User: A phenylalanine sits amid the helical patch that this 75-residue minibinder covers on bacterial 4-carboxymuconolactone decarboxylase.
Target: MQDISPDLAKYTIEYPFGDIYARKGLDLKSREIATVAALTALGNCAPQLKVHLNAALNVGCNEEEIKEVIIQMSGYAGFPAALNGMFAFKEVLAERTANHNS
Starting binder: MTLDEIKELVEENLDNEEVVKTVLKELIKELGGFTEGDDEFASEIAKRVYRKWKEHGFDDPEERRQLFKIFISFI

Co-folded model of the target and the binder:
Amino acid sequence: MQDISPDLAKYTIEYPFGDIYARKGLDLKSREIATVAALTALGNCAPQLKVHLNAALNVGCNEEEIKEVIIQMSGYAGFPAALNGMFAFKEVLAERTANHNS
Amino acid sequence: MTLDEIKELVEENLDNEEVVKTVLKELIKELGGFTEGDDEFASEIAKRVYRKWKEHGFDDPEERRQLFKIFISFI
Repeated sequence: MQDISPDLAKYTIEYPFGDIYARKGLDLKSREIATVAALTALGNCAPQLKVHLNAALNVGCNEEEIKEVIIQMSGYAGFPAALNGMFAFKEVLAERTANHNS
Repeated sequence: MTLDEIKELVEENLDNEEVVKTVLKELIKELGGFTEGDDEFASEIAKRVYRKWKEHGFDDPEERRQLFKIFISFI
């Protein structure tokens, strides 16, 4: 990213990590749950969804909590979006198991 | 600094402000794909992020640790 657009690389780092995630009104676990919900509902963000599924686990969400968030999106974005979110989560869990065993 | 070394620092010593600044700079380098010649660019971004953290009162080591874990998820 920096080699193509230094300003975009700068903005995508500084704003989320310097401003949004630093705001006191919501804890980071809750912020990751909200992000997983939004990216699942959008339905076309699989690479970014997988990043934030990992982030949710890393900040203390358990597998059942994340599954519940994805299931809930079936009511707001339909079953295709929710199923694709669950497939992304299955991939994240498989990758984490492979890294643990290697 | 290797990603494993950065991860170790994230699990320790975040009550030390110099460690915090070092971790932030190193994570920005990894996230942006910056080479050795881009160290100053990453350093300036890190300074601005740290300043914003101070402005927001985002000072708690445990909250910073969680944000660093989110950072690492992008790498």
What lies around it?

Model: The target's F17 has I13, Y21, V51 and A55 for neighbours, with charged E14 and D19 nearby. All structures here are modeled, so every effect on binding is a prediction. Each step makes swaps in the binder and is compared with the parent sequence, the best design so far.

User: Are I28E, R48W and K52E predicted to impair binding?

Model: Yes, severely, and no reliable pose emerges. In the parent, I28 packs against target I13, while R48 and K52 form salt bridges with target E14 and D19. The swaps put charge on a hydrophobic contact and remove both positive partners, though their shares of the damage are unknown.

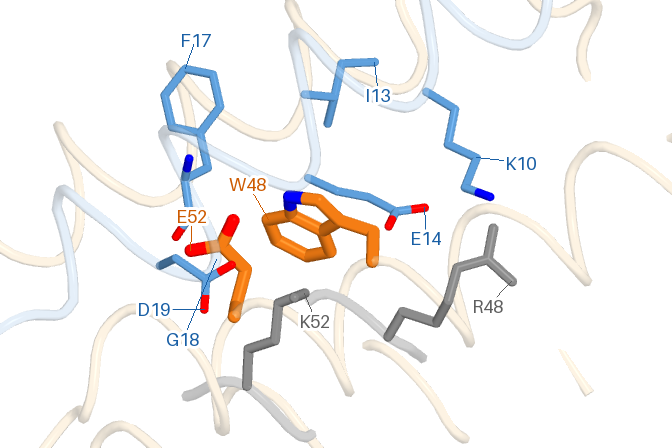
K52E and R48W near target E14 and D19, with the variant laid onto the earlier pose, old side chains gray, new ones orange and target residues blue. Each close-up shows one of several predicted models, with close polar atoms joined by dashes; the description keeps to bonds found in a majority of the models.

User: Is it true that W53L with I70W would leave modeled binding unaffected?

Model: No, it would drop sharply, leaving no trustworthy pose. W53 hydrogen-bonds to the target's F17 backbone, which leucine's side chain cannot do. I70 nestles among target Y21, L28, E32, A55 and V59, where tryptophan is probably too bulky.

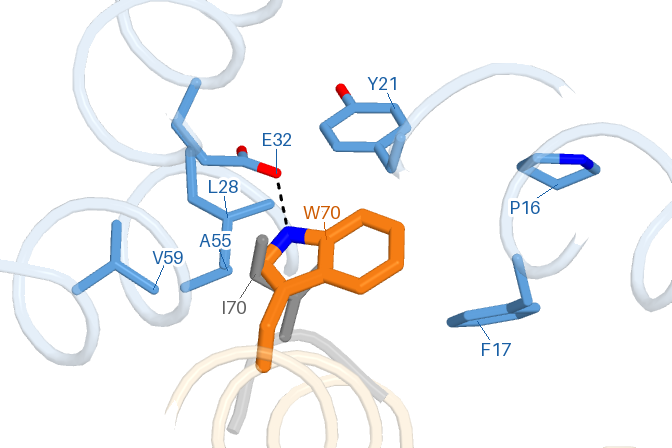
I70W among target Y21, L28, A55 and V59.

User: Classify predicted binding with H56N and K69R as increased, decreased or unchanged.

Model: Essentially unchanged. N56 keeps contact with target A22 but loses histidine's hydrogen bond to target D19, so that bond seems dispensable. R69 rests on target N58 as lysine does. The parent sequence stays.

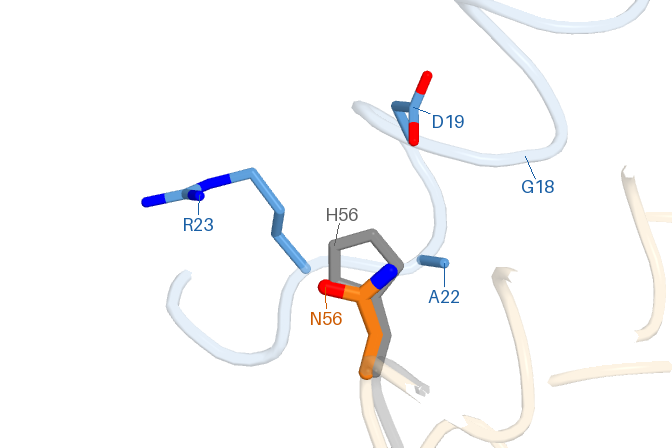
H56N beside target D19 and A22.

User: Tell me what L31F, V49S and F58I do to predicted affinity.

Model: They lower it. F31 reaches beyond target I13 to A9 and T12, and I58 adds target K24. But S49 only grazes the surface where valine packs on target E14, and binder Q66 loses its hydrogen bond to the target's V59 backbone. Poorer packing around the small, polar serine is one possible cause.

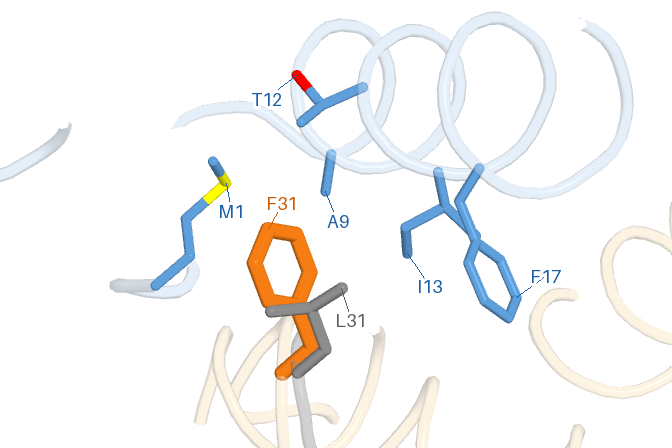
L31F near target A9, T12 and I13.

User: Do R48M and E63K impair binding in the model?

Model: No, it is left about intact, and the parent stands. M48 still packs on target E14 without the salt bridge, and no longer puts a like charge near target K10, so the effects may offset. Position 63 only brushes target L28 either way.

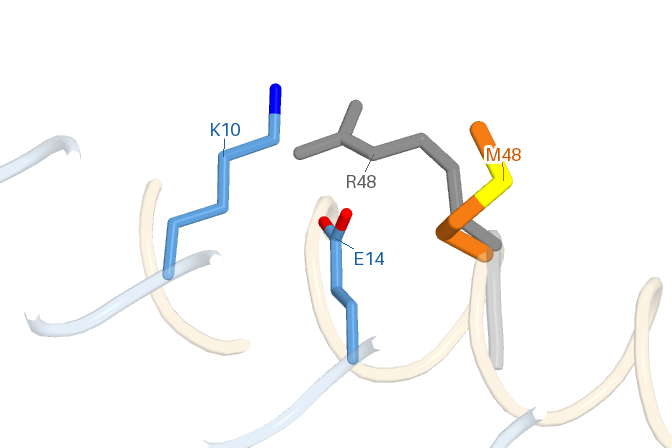
R48M beside target K10 and E14.

User: Would L31I with S73A leave predicted binding unaffected?

Model: No, it would rise, and this becomes the parent sequence. I31 keeps the contact with target I13. A73 gives up serine's hydrogen bonds to target A55 and N58 but packs on V51 as well as N54 and A55, while binder K69 gains a backbone hydrogen bond to target N58. A small nonpolar group plausibly suits this close approach, although neither swap is tested alone.

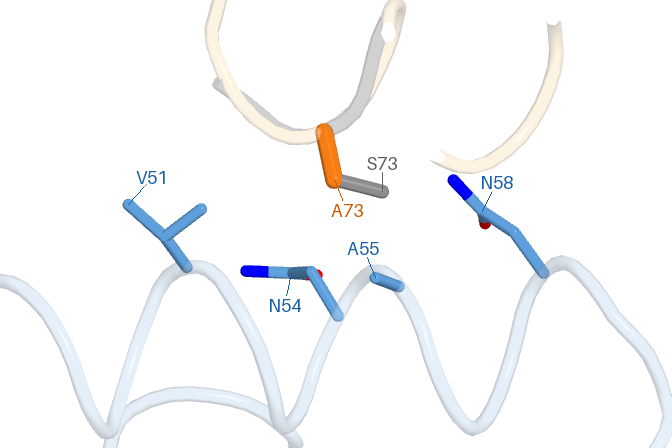
S73A against target V51, N54 and A55.

User: How would you classify the computed effect of Q66I with F71I?

Model: About unchanged, so neither is kept. I66 trades the hydrogen bond to the target's V59 backbone for added packing on L28. I71 still touches target F17, suggesting that this contact needs no aromatic ring.

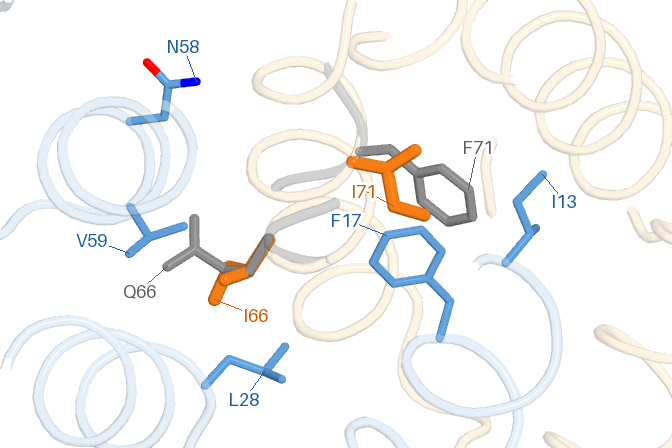
Q66I and F71I near target F17, L28 and V59.

User: What do F58Y and A73D do to expected affinity?

Model: They lower it greatly, and the complex cannot be placed with confidence. Aspartate would force a charge into alanine's snug spot against target V51, N54 and A55, a likely penalty. The hydroxyl added at binder 58, by target A22, could also contribute.

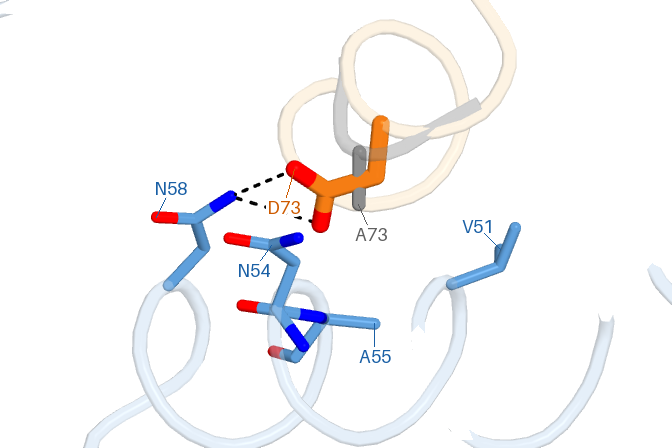
A73D facing target V51, N54, A55 and N58.

User: Do F41W, A73M and F74L impair predicted binding?

Model: Yes. W41 shifts from target P6 to K10, and M73 loses target V51. L74 keeps target F17 but lacks the ring's contacts with V51 and H52. Together this suggests a poorer fit for the binder's fourth helix.

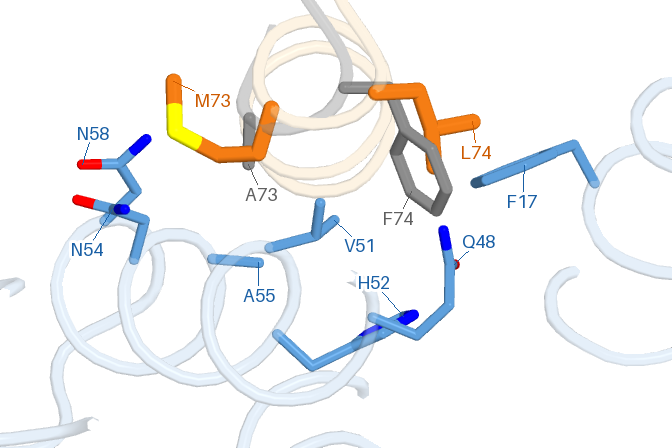
A73M and F74L near target F17, V51, H52 and A55.

User: Is modeled binding unaffected by D38E, W53H and F74H?

Model: No, it drops steeply. H53 retains the hydrogen bond to the target's F17 backbone, but H74 leaves target V51 and H52 for Y21 and A55. Binder H56 loses target D19 and binder F58 loses target A22, while E38 remains peripheral. The binder appears to reseat, with no single swap clearly responsible.

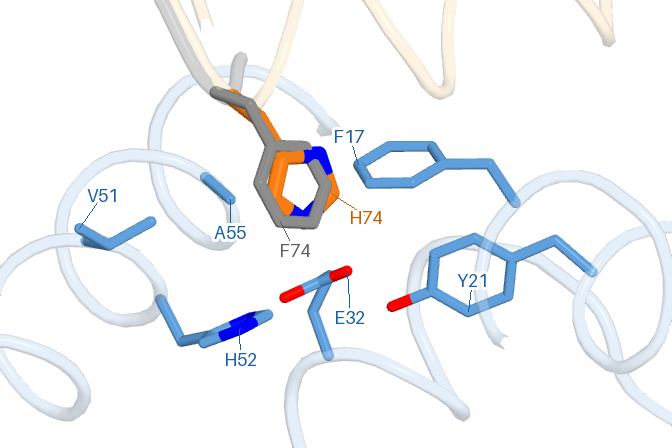
F74H near target F17, Y21, V51 and A55, with the old binder laid onto the new pose.

User: Is predicted binding increased, decreased or unchanged by K52P with F74Y?

Model: Greatly decreased, with no dependable pose. Proline removes the salt bridge to target D19 and probably disrupts the binder's third helix. Tyrosine adds a hydroxyl where phenylalanine fits against target F17, V51 and H52. Either could be costly.

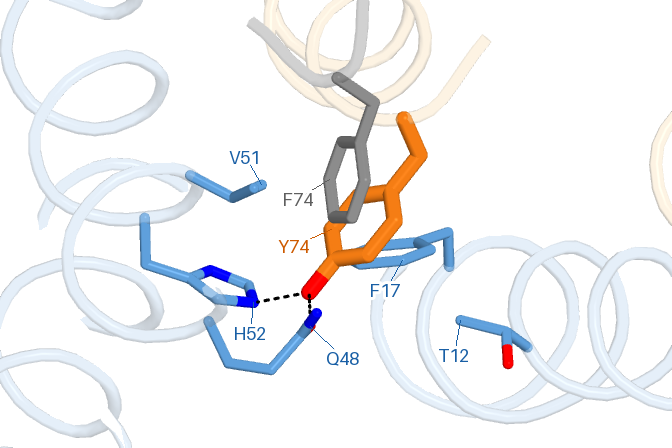
F74Y near target F17, V51 and H52.

User: Tell me how G32L and K69R affect computed affinity.

Model: They raise it, and both enter the parent sequence. Glycine hardly meets the target, whereas L32 packs on its A9 and I13. R69 keeps lysine's contacts with target N58. Since K69R appears in an earlier neutral step, the added hydrophobic packing is the likelier explanation.

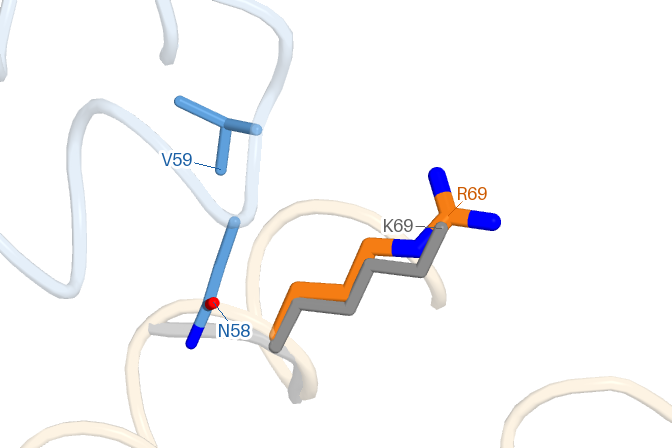
K69R beside target N58 and V59.

User: Are F71M and F74H expected to impair binding?

Model: No, it stays about level, and the parent is retained. M71 holds target F17, and H74 touches target F17 and V51, though not H52. Histidine can therefore be tolerated here, hinting that the earlier loss with F74H involves its companion swaps.

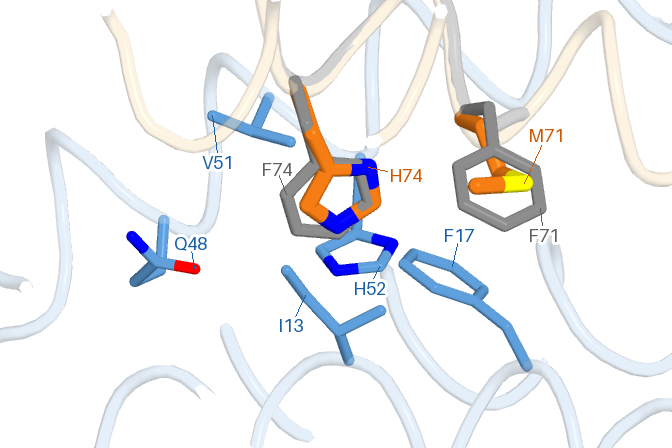
F74H and F71M around target F17, V51 and H52.

User: Is it true that R69K with A73I would leave predicted binding alone?

Model: No, it would fall heavily. I73 adds a contact with target N58, but K69 loses its backbone hydrogen bond to that residue and binder F74 loses target H52. Lysine serves in earlier parents, so the branched isoleucine may be wedging the helices apart.

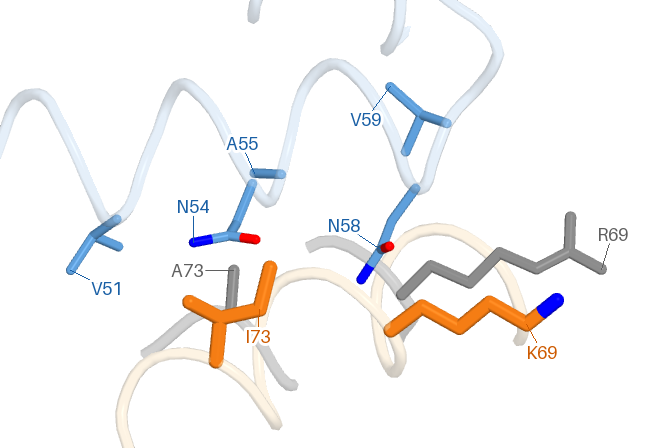
A73I and R69K near target N54, A55 and N58.

User: Classify the modeled effect of R48A with V49L.

Model: Roughly unchanged, so they are dropped. A48 touches target E14 without a salt bridge, which again looks dispensable. L49 extends to target I13 and F17, but binder L32 loses target A9 and binder W53 loses target G18, perhaps cancelling the gain.

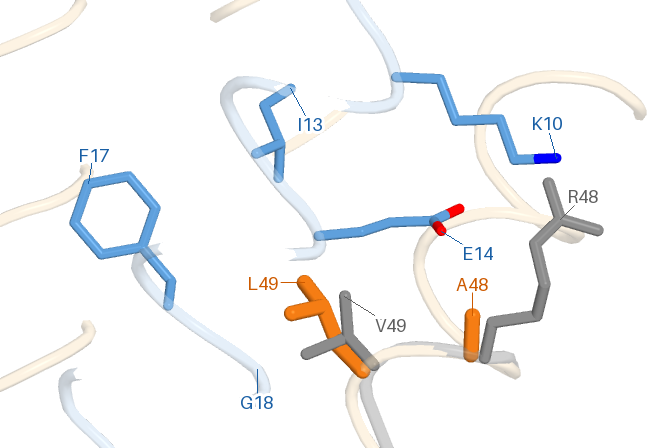
V49L and R48A near target I13, E14 and F17.

User: What do F34L, R48Y and F71M do to predicted affinity?

Model: They raise it, and all are kept. Y48 replaces the salt bridge with packing across target E14 and D19 and a hydrogen bond to D19, while binder V49 shifts onto target F17 and G18. L34 and M71 preserve contacts with target Q2 and F17, respectively. Tyrosine's reach may explain the gain, but it is not isolated.

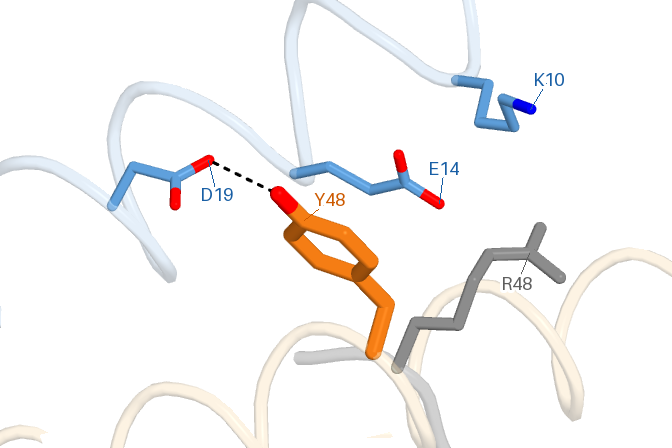
R48Y near target K10, E14 and D19.

User: Which design is best overall?

Model: The one carrying L31I, G32L, F34L, R48Y, K69R, F71M and S73A. It has a confident modeled interface and is predicted to bind far better than the start.
Final binder: MTLDEIKELVEENLDNEEVVKTVLKELIKEILGLTEGDDEFASEIAKYVYRKWKEHGFDDPEERRQLFRIMIAFI

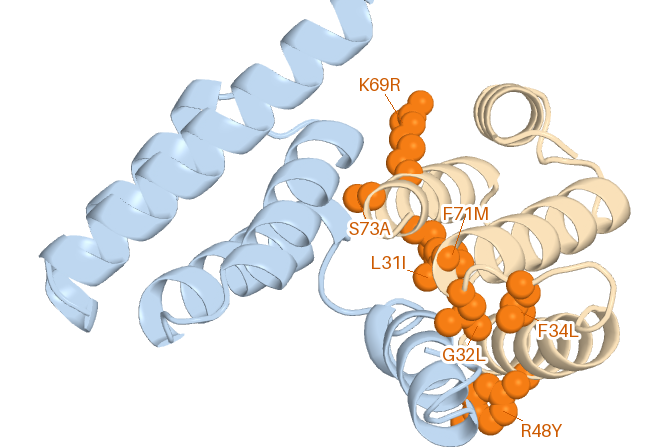
The whole final complex, with the target pale blue, the binder pale orange and side chains that differ from the start as orange spheres.

User: What does this target want from a binder?

Model: The predictions favor hydrophobic cover for target I13 and F17, supplied by binder I28, I31, L32, I45, V49, L67, M71 and F74. Position 71 accepts several nonpolar side chains, and 74 does best with a ring, phenylalanine being the safest. Binder I70 fills the hollow by target Y21, L28 and V59, and position 73 favors a small residue, with alanine in the best design.

At the polar edge, they favor binder Y48 and K52 facing target D19, W53 bonding to the target's F17 backbone, and R69 against target N58. The salt bridge to target E14 appears optional.

Judging from combined swaps, the things to avoid are bulk or charge at binder 73, tryptophan at 70, acidic residues at 28 or 52, proline in the third helix, and probably serine at 49 or replacement of W53.